# Antibody Fv design against a MarR family regulator

The target is a MarR family winged helix-turn-helix transcriptional regulator from Alphaproteobacteria. The site spans a helical surface and the neighbouring strands and loop, where hydrophobic side chains lie among arginines and lysines.

Target sequence: MAPAGLSVSQFSILSLLQAYQSLKITSLAEMLSMERTTLVRALKPLQAAGWIVAGRADSGRAFDVTLSPSGDAKVAEAIPLWKSAQDAFEREVGQDRAVRIRDEILELNLGG

Starting Fv: VH: QVKLVESGGGVVQPGRSLRLSCEASGFDVEDYDMHWVRQAPGKGLEWVAVIDFLEGNKYYADSVKGRFTISRDNSKNTVFMQMDSLRAEDTAVYYCHRTDPVTGFEDTYWGQGTLVTVSS VL: DIQMTQSPSTLSASVGDRVTITCRASQSVEKDLAWYQQKAGKAPKLLIYKASSLASGVPSRFSGSGSETDFTLTISSLQPDDVATYYCQQYEYFPLTFGQGTKVEIK

This is the structural model for those sequences.
């Protein structure tokens, strides 16, 4: 379950940032329904990889998370791999069952 | 339970250095924004510095920029403040305090403070 | 840097009185404003965050209001335990800044 070397949580964070480019950390937590400590710890590997830029610009305290150019490239690489893994899984277990399993796994990982 | 214990205060001459420590228990310092706040005797509160949870980015009050350095050692669960080129106006009780980087200031905890006296 | 100006500097009131302390920021800090209570010889205690949200364990006689540049802390019925110095603090921008304090006394 790690296409492109991303966990479900990591892929979900990066995909959301691709859609919005930049989000406040509070918005990110709310949109992903992610517990504070889980989000804090999930962001650290993404920043260490250089895929996100997180900080406070121009002396503002507002903490923003932004997709970096390398992060955007990583999402672009990851999407077809995640799609291929999804398609292969659906081929083995059936589309309805695969969707239910994926949704349950996504809910578990994002909820913490 | 959450606890913050400051240490390293003392009496020093102007121009000298001190290093303050803030040892945390009940949480990991790397998951929070960690601050120093000071209060000169008989005066109000002054924010001094923060080290953030993510990149360890550091921000300082203008009065201490270039002289003070905040840092942390996650293996010791401790935040430090290196205070160089100390001046009489740096005389204060120094508090370590924690804030939640996601939810903001509603989750704040303070240490007991450590006194720094800069005197000839 | 954002200047935080509190008024009044000292306030004397009777037990049971409604007490109001104001805090003005030199520029908008939205709702990123906290109120602290500090008693002699002790660390500050958070009362209000986000301009109007009551911190855990704080008596309901304390309330906060305002946004942008003008903020108010209200004690609906002053109690002897409320004798302290009160500070506002903006936390929208670094450097974080405190007001100069308001000392509240009982007549």
């Amino acid at each position: 379950m790690a296409p492109a070397g991303l966990s479900v949580s990591q892929f979900s964070i990066l995909s959301l940032l691709q859609a919005y480019q930049s989000l406040k950390i509070t918005s990110l937590a709310e949109m992903l329904s992610m517990e504070r400590t889980t989000l804090v710890r999930a962001l650290k590997p993404l920043q260490a990889a250089g895929w996100i830029v997180a900080g406070r610009a121009d002396s503002g305290r507002a903490f923003d998370v932004t997709l970096s150019p390398s992060g955007d490239a990583k999402v672009a690489e990851a999407i077809p791999l995640w799609k291929s893994a999804q398609d292969a899984f659906e081929r083995e277990v059936g589309q309805d069952r695969a969707v239910r399993i994926r949704d349950e796994i996504l809910e578990l990982n994002l909820g913490g | 339970q959450v606890k913050l214990v400051e240490s390293g205060g003392g009496v020093v001459q102007p121009g000298r250095s001190l290093r303050l420590s803030c040892e945390a228990s009940g949480f990991d310092v790397e998951d929070y924004d960690m601050h120093w706040v000071r209060q000169a005797p008989g005066k109000g509160l002054e924010w001094v510095a923060v080290i953030d949870f993510l990149e360890g980015n550091k921000y300082y009050a203008d009065s201490v920029k270039g002289r003070f350095t905040i840092s942390r050692d996650n293996s010791k669960n401790t935040v430090f403040m290196q205070m160089d080129s100390l001046r009489a106006e740096d005389t204060a009780v120094y508090y370590c305090h924690r804030t939640d980087p996601v939810t903001g200031f509603e989750d704040t905890y303070w240490g007991q403070g450590t006194l720094v006296t800069v005197s000839s | 840097d954002i200047q935080m100006t509190q008024s009044p500097s000292t306030l004397s009131a009777s037990v049971g009185d409604r007490v109001t302390i104001t805090c003005r920021a030199s520029q908008s800090v939205e709702k990123d404003l906290a109120w602290y209570q500090q008693k002699a010889g002790k660390a500050p205690k958070l009362l209000i965050y986000k301009a109007s949200s009551l911190a855990s364990g704080v008596p309901s006689r304390f309330s906060g209001s305002g946004s942008e540049t003008d903020f108010t802390l209200t004690i609906s019925s002053l109690q002897p335990d409320d004798v302290a110095t009160y500070y506002c603090q903006q936390y929208e921008y670094f450097p974080l800044t405190f007001g100069q304090g308001t000392k509240v006394e009982i007549k």

All structures and effects described here come from computational prediction, and none is measured. Numbering runs sequentially along each chain, and binder residues are labelled heavy or light.

At the start, heavy F53 and L54 in CDR-H2 cover a hydrophobic patch that includes target I25, V40, L43 and F63. Acidic residues surround it: heavy D31 pairs with target R41 and K44, heavy D33 and D52 with target R56, and heavy D100 with target R36. CDR-L3 lies along the target loop from S59 to R61. This design is the first lead.

## Round 1: Heavy E30R, F53L, D100I and light E92V

Consider heavy E30R, F53L and D100I with light E92V. Relative to the current lead, predicted affinity is greatly lowered, and the set is dropped.

Isoleucine cannot keep the salt bridge from heavy D100 to target R36, leucine offers the hydrophobic patch less surface than heavy F53, and heavy R30 brings positive charge to a position near target K44. Any of these could contribute, but the variant cannot be placed reliably on the target.

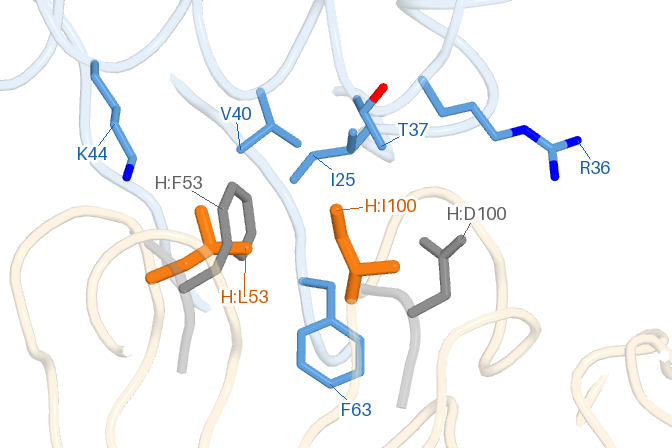
Heavy F53L and D100I near target I25, R36, V40 and F63, with old side chains in gray, new ones in orange and target residues in blue. In every panel, a dashed line is a polar contact in that particular model; the discussion ignores those that don't recur across predictions.

## Round 2: Heavy D28Q, F53W, Y59D and light Y93Q

Where heavy D28Q, F53W and Y59D are made with light Y93Q, predicted affinity slips, so the lead stands.

Heavy W53 still sits on the hydrophobic patch, touching target L43 in place of F63. However, heavy Q28 gives up the salt bridge to target R41, heavy D59 lacks the tyrosine's contact with target R56, and light Q93 keeps only target G60. Light D32 and Y91 also release target R61. The cost may be spread over several of these losses.

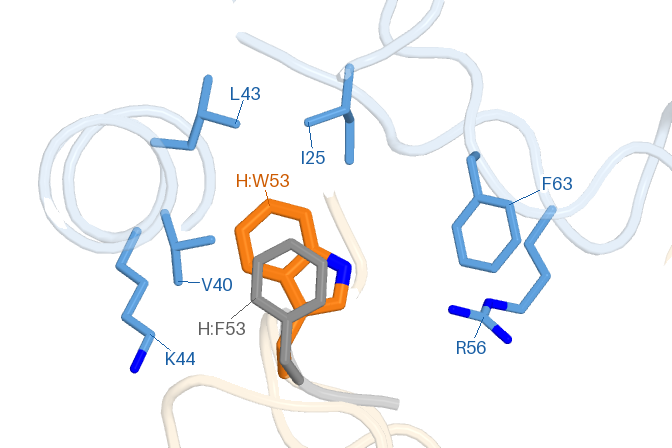
Heavy F53W beside target I25, V40, L43 and F63.

## Round 3: Heavy D100N

Heavy D100N, compared with the current lead, produces looser predicted binding and is not kept.

This CDR-H3 aspartate rests against target R36 and forms a salt bridge with it. Asparagine is nearly the same size but neutral, which suggests that the charge matters in the starting pose. The variant's own contacts are too uncertain to describe.

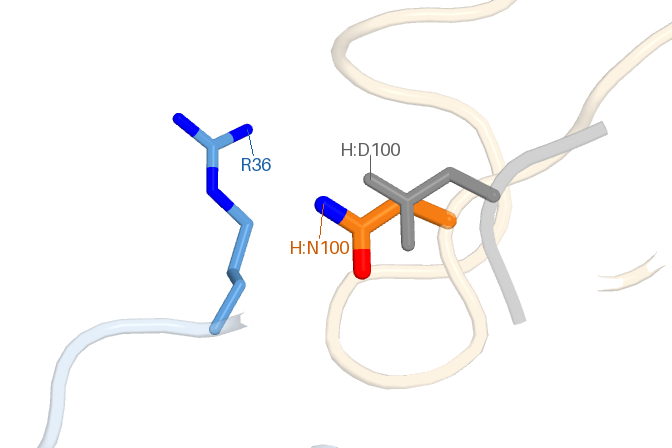
Heavy D100N beside target R36.

## Round 4: Heavy L54E

Heavy L54E sharply weakens predicted affinity for the target, and leucine stays.

In the lead, this CDR-H2 leucine nestles among target L43, K44, Q47, A54 and F63. No dependable pose emerges for the glutamate. A likely explanation is that burying a carboxylate in these largely nonpolar surroundings costs more than the nearby lysine can repay.

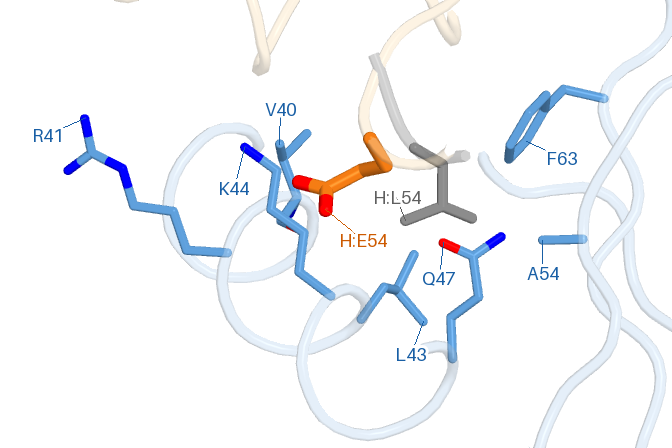
Heavy L54E laid onto the earlier design's pose, among target L43, K44, Q47, A54 and F63.

## Round 5: Heavy D33W, F53Y, Y59L and D100Q

With heavy D33W, F53Y, Y59L and D100Q, the binder is expected to bind much less avidly. None is retained.

The set removes the charges that pair with target R56 and R36, replaces the ring lying against target R56, and adds a hydroxyl at the hydrophobic patch. Neutralising heavy D100 is already unfavourable in round 3, but with the new pose unresolved, its share here is unknown.

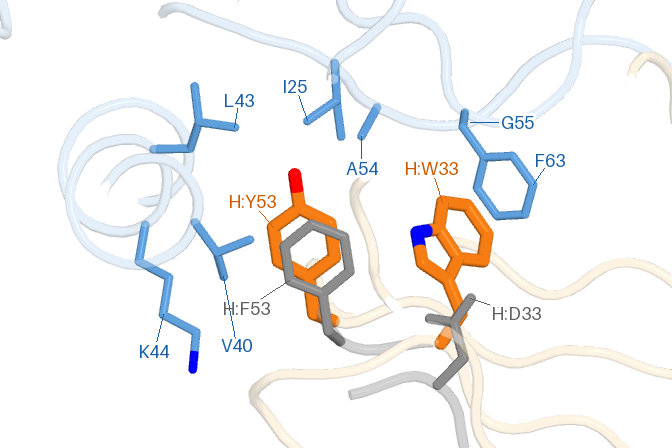
Heavy F53Y and D33W near target I25, V40, A54 and F63.

## Round 6: Light Y93N

Consider light Y93N. Modelled affinity is raised, and the variant becomes the current lead.

The CDR-L3 tyrosine lies against target S59 and G60, whereas asparagine touches only G60, and the Fv shifts on the target. Heavy F53 gains target L43, heavy V102 gains target L39, and heavy F105 reaches target F63. Salt bridges from heavy D31 to target R41 and from heavy D33 and D52 to target R56 disappear. The smaller residue seems to permit a pose that trades ion pairs for hydrophobic packing. Any similar benefit from glutamine in round 2 could be hidden by the accompanying substitutions.

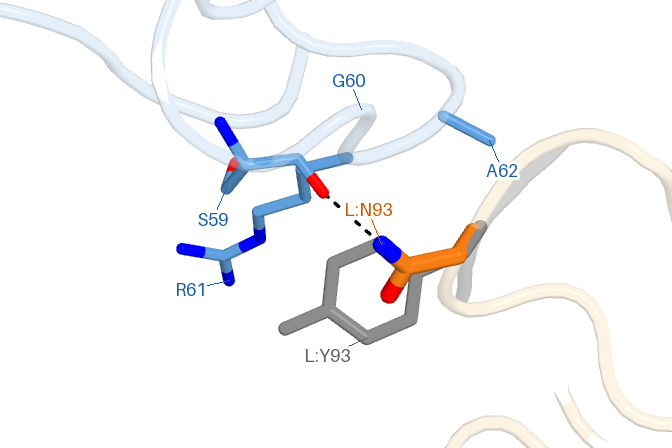
Light Y93N along target S59 to A62, with the old binder laid onto the new pose.

## Round 7: Heavy E30S, D33Y, G56D and F105Y

Where heavy E30S, D33Y, G56D and F105Y are made, computed affinity climbs, and all are carried forward.

Heavy Y33 packs against target F63, which the aspartate only grazes in the shifted pose. Heavy Y105 also stays on that ring, heavy S30 keeps the backbone hydrogen bond to target K44, and heavy D56 makes no lasting contact. Elsewhere, heavy L54 gains target K44 while light E92 loses a salt bridge to target R61. Added aromatic packing is a plausible reason, though no substitution is tested alone.

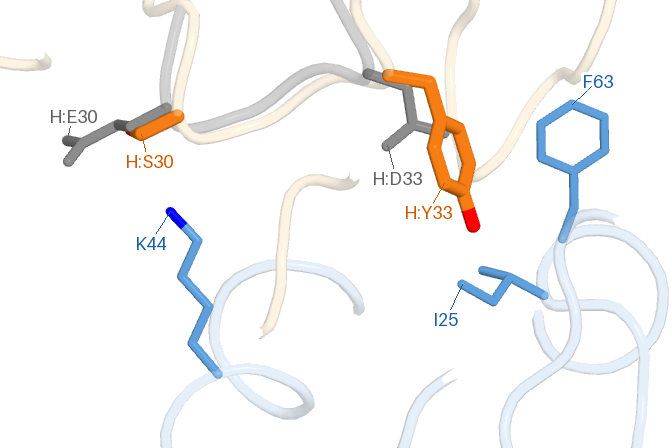
Heavy E30S and D33Y with target I25, K44 and F63.

## Round 8: Light D32Q

Light D32Q produces roughly equivalent predicted binding, so the current lead keeps its aspartate.

In CDR-L1, a salt bridge to target K24 gives way to simple packing against the same lysine. This ion pair appears dispensable, perhaps because water competes well for surface charges.

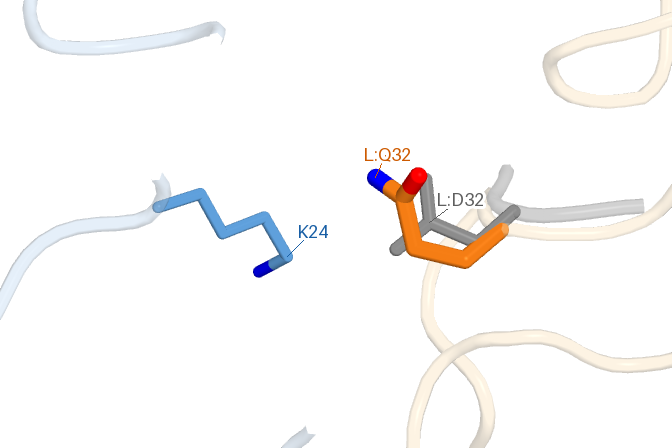
Light D32Q beside target K24.

## Round 9: Heavy E55K

Heavy E55K leaves predicted affinity about as it is and is not adopted.

The CDR-H2 glutamate lies against target Q47 and V53, and lysine retains the Q47 contact. Tolerance of a charge reversal suggests that a long side chain counts for more here than the sign of its charge.

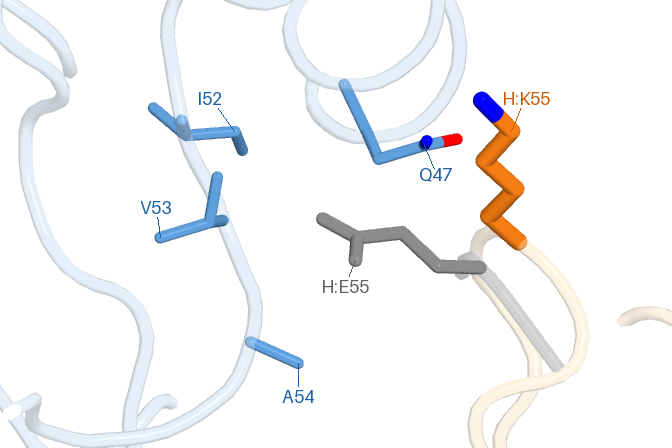
Heavy E55K near target Q47, V53 and A54.

## Round 10: Light F94V

With light F94V, the binder is predicted to bind more avidly, and this becomes the current lead.

Valine preserves the main-chain hydrogen bond from CDR-L3 to target G60 and packs against target G60 and A62, leaving F63. Meanwhile heavy L54 and E55 settle onto target A54, and heavy N57 hydrogen bonds to its backbone. Heavy F53 loses target L43, heavy Y105 loses target F63, and light E92 loses a backbone bond to target A62. Removing the bulky ring may let CDR-H2 sit closer to the target strand, outweighing those losses.

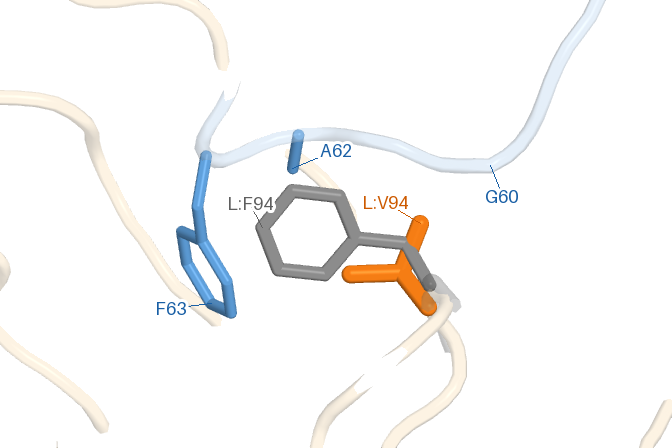
Light F94V beside target G60, A62 and F63.

## Round 11: Heavy S30E, E55S and light D32Y, V94A

Consider heavy S30E and E55S with light D32Y and V94A. Predicted affinity is lowered, and the lead is unchanged.

Heavy S55 scarcely reaches target Q47 and A54 and loses the hydrogen bond to the latter, while light A94 falls short of target A62. Light Y32 packs against target K24 and hydrogen bonds to target S27, but its predecessor's salt bridge goes, as do those from light E30 to target K24 and R61. Heavy E30 keeps its backbone bond. Shortened side chains and lost ion pairs are both credible causes.

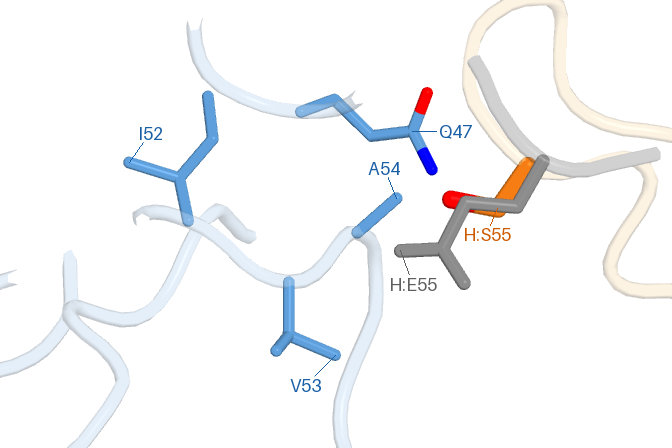
Heavy E55S near target Q47, V53 and A54.

## Round 12: Light N93Y

Where light N93Y is made, modelled affinity falls steeply, so asparagine remains.

The restored tyrosine lies against target R61 instead of G60. Light V94 loses its packing with target G60, heavy Y59 leaves target A62, and light K50 no longer pairs with target E30, although light E92 regains its backbone bond to target A62. Together with round 6, this suggests that a large ring here disturbs the fit along the target loop.

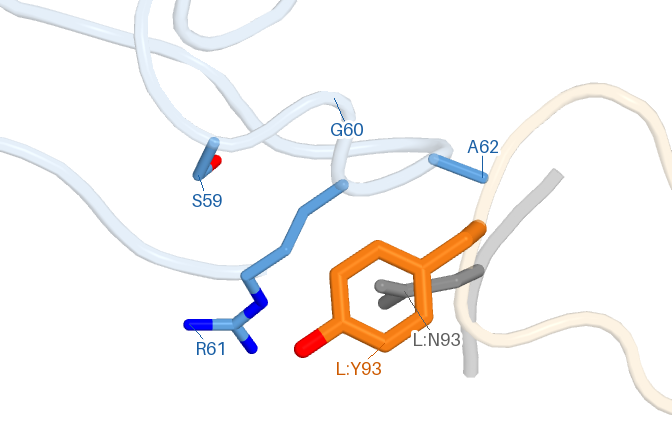
Light N93Y along target S59, G60, R61 and A62.

## Round 13: Heavy E55G

Heavy E55G, compared with the current lead, produces looser computed binding and is discarded.

Glutamate covers target Q47, V53 and A54 and hydrogen bonds to the A54 backbone, whereas glycine only brushes Q47. Neighbouring heavy N57 loses its hydrogen bond too. Since lysine is tolerated in an earlier lead, the likely costs are lost reach and a more flexible loop.

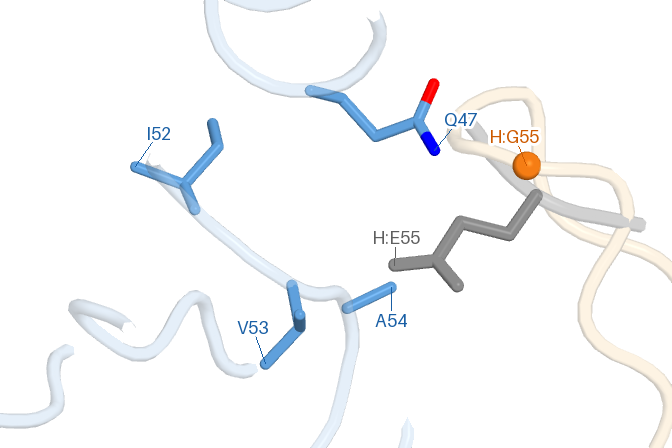
Heavy E55G near target Q47, V53 and A54.

## Round 14: Heavy N57L

Heavy N57L leaves expected affinity essentially unchanged, and the lead keeps asparagine.

This CDR-H2 position exchanges a hydrogen bond to the backbone of target A54 for nonpolar contact with the same residue. The two interactions appear to be of similar worth.

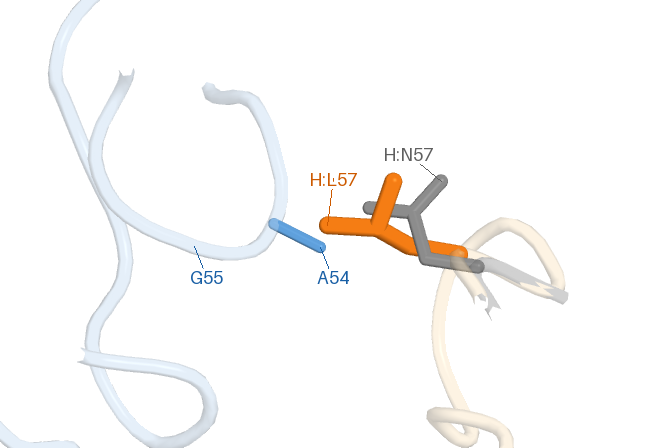
Heavy N57L beside target A54 and G55.

## Round 15: Heavy L54W

With heavy L54W, the binder is expected to bind less avidly, and leucine is retained.

Tryptophan keeps the leucine's contacts with target L43, K44, Q47 and A54 and adds target I25 and V65. The contacts therefore do not explain the decline. The large, rigid ring may simply crowd a pocket that suits leucine.

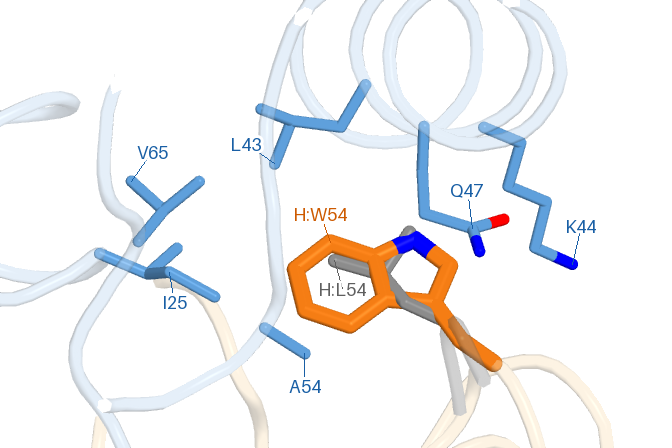
Heavy L54W among target I25, L43, K44, Q47, A54 and V65.

## Round 16: Heavy S30D, D52W, N57L and P101M

Consider heavy S30D, D52W, N57L and P101M. Predicted affinity is lower than the current lead's, and the set is dropped.

Heavy D30 forms a salt bridge with target K44 in place of the backbone bond, and heavy W52 and L57 both meet target A54. However, heavy E55 loses target A54, heavy L54 loses target L43, and heavy M101 in CDR-H3 lacks the proline's contact with target I25. Heavy N57L is neutral alone, so the other substitutions or their combination probably account for the decline.

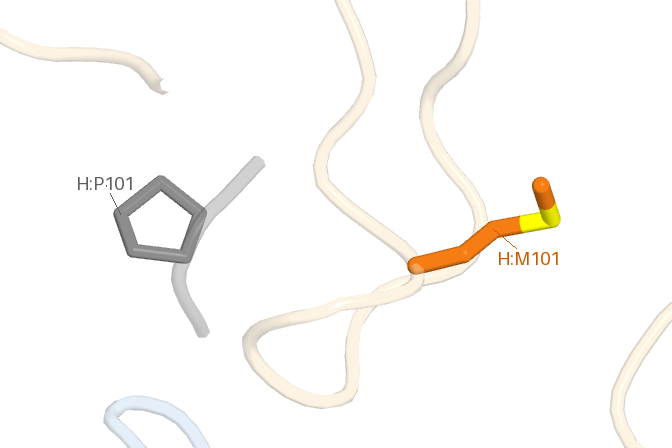
Heavy P101M, with the old binder laid onto the new pose.

## Round 17: Heavy T103Y

Where heavy T103Y is made, predicted affinity is more or less preserved, and the lead stands.

Both threonine and tyrosine at this CDR-H3 position rest against target R36. The ring finds no further partner, which may be why its extra surface adds nothing evident.

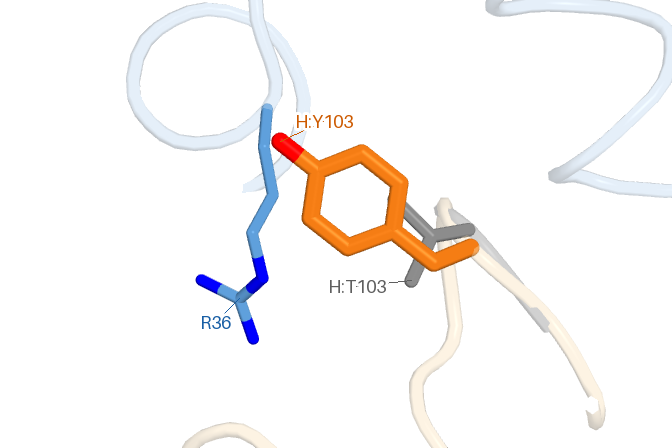
Heavy T103Y beside target R36.

## The resulting design

The best design is the lead from round 10, carrying heavy E30S, D33Y, G56D and F105Y with light Y93N and F94V. Its predicted binding is far better than the starting design's, and its interface is modelled with confidence.

Final Fv: VH: QVKLVESGGGVVQPGRSLRLSCEASGFDVSDYYMHWVRQAPGKGLEWVAVIDFLEDNKYYADSVKGRFTISRDNSKNTVFMQMDSLRAEDTAVYYCHRTDPVTGYEDTYWGQGTLVTVSS VL: DIQMTQSPSTLSASVGDRVTITCRASQSVEKDLAWYQQKAGKAPKLLIYKASSLASGVPSRFSGSGSETDFTLTISSLQPDDVATYYCQQYENVPLTFGQGTKVEIK

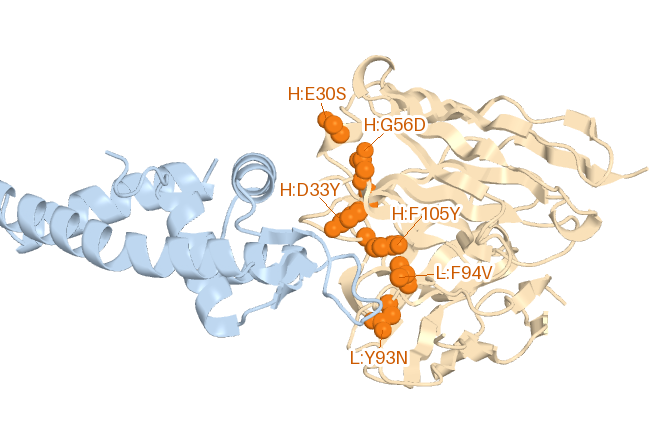
The whole final complex, with the target in pale blue, the binder in pale orange and side chains that differ from the start as orange spheres.

## What this target wants from a binder

The predictions favor a hydrophobic centre with closely matched side chains. Heavy L54 fits among target L43, K44, Q47 and A54, where both glutamate and tryptophan do worse. Heavy F53 and P101 cover target I25, heavy V102 meets target R36 and L39, and heavy Y33 and light L96 meet target F63.

Along the target strand, they favor a long side chain at heavy 55 and accept either asparagine or leucine at heavy 57. Against the target loop around G60, compact residues do best: asparagine at light 93 and valine at light 94 each improve predicted binding on their own.

Complementary charges line the rim. Heavy D31 pairs with target K44, light E30 and E92 with target K24 and R61, and light K50 with target E30. Such pairs seem to differ in value, since light D32 tolerates a neutral replacement while heavy D100, in the starting pose, does not.

The predictions argue against aromatic rings at light 93 and 94, negative charge or extra bulk at heavy 54, and stripping the side chain from heavy 55.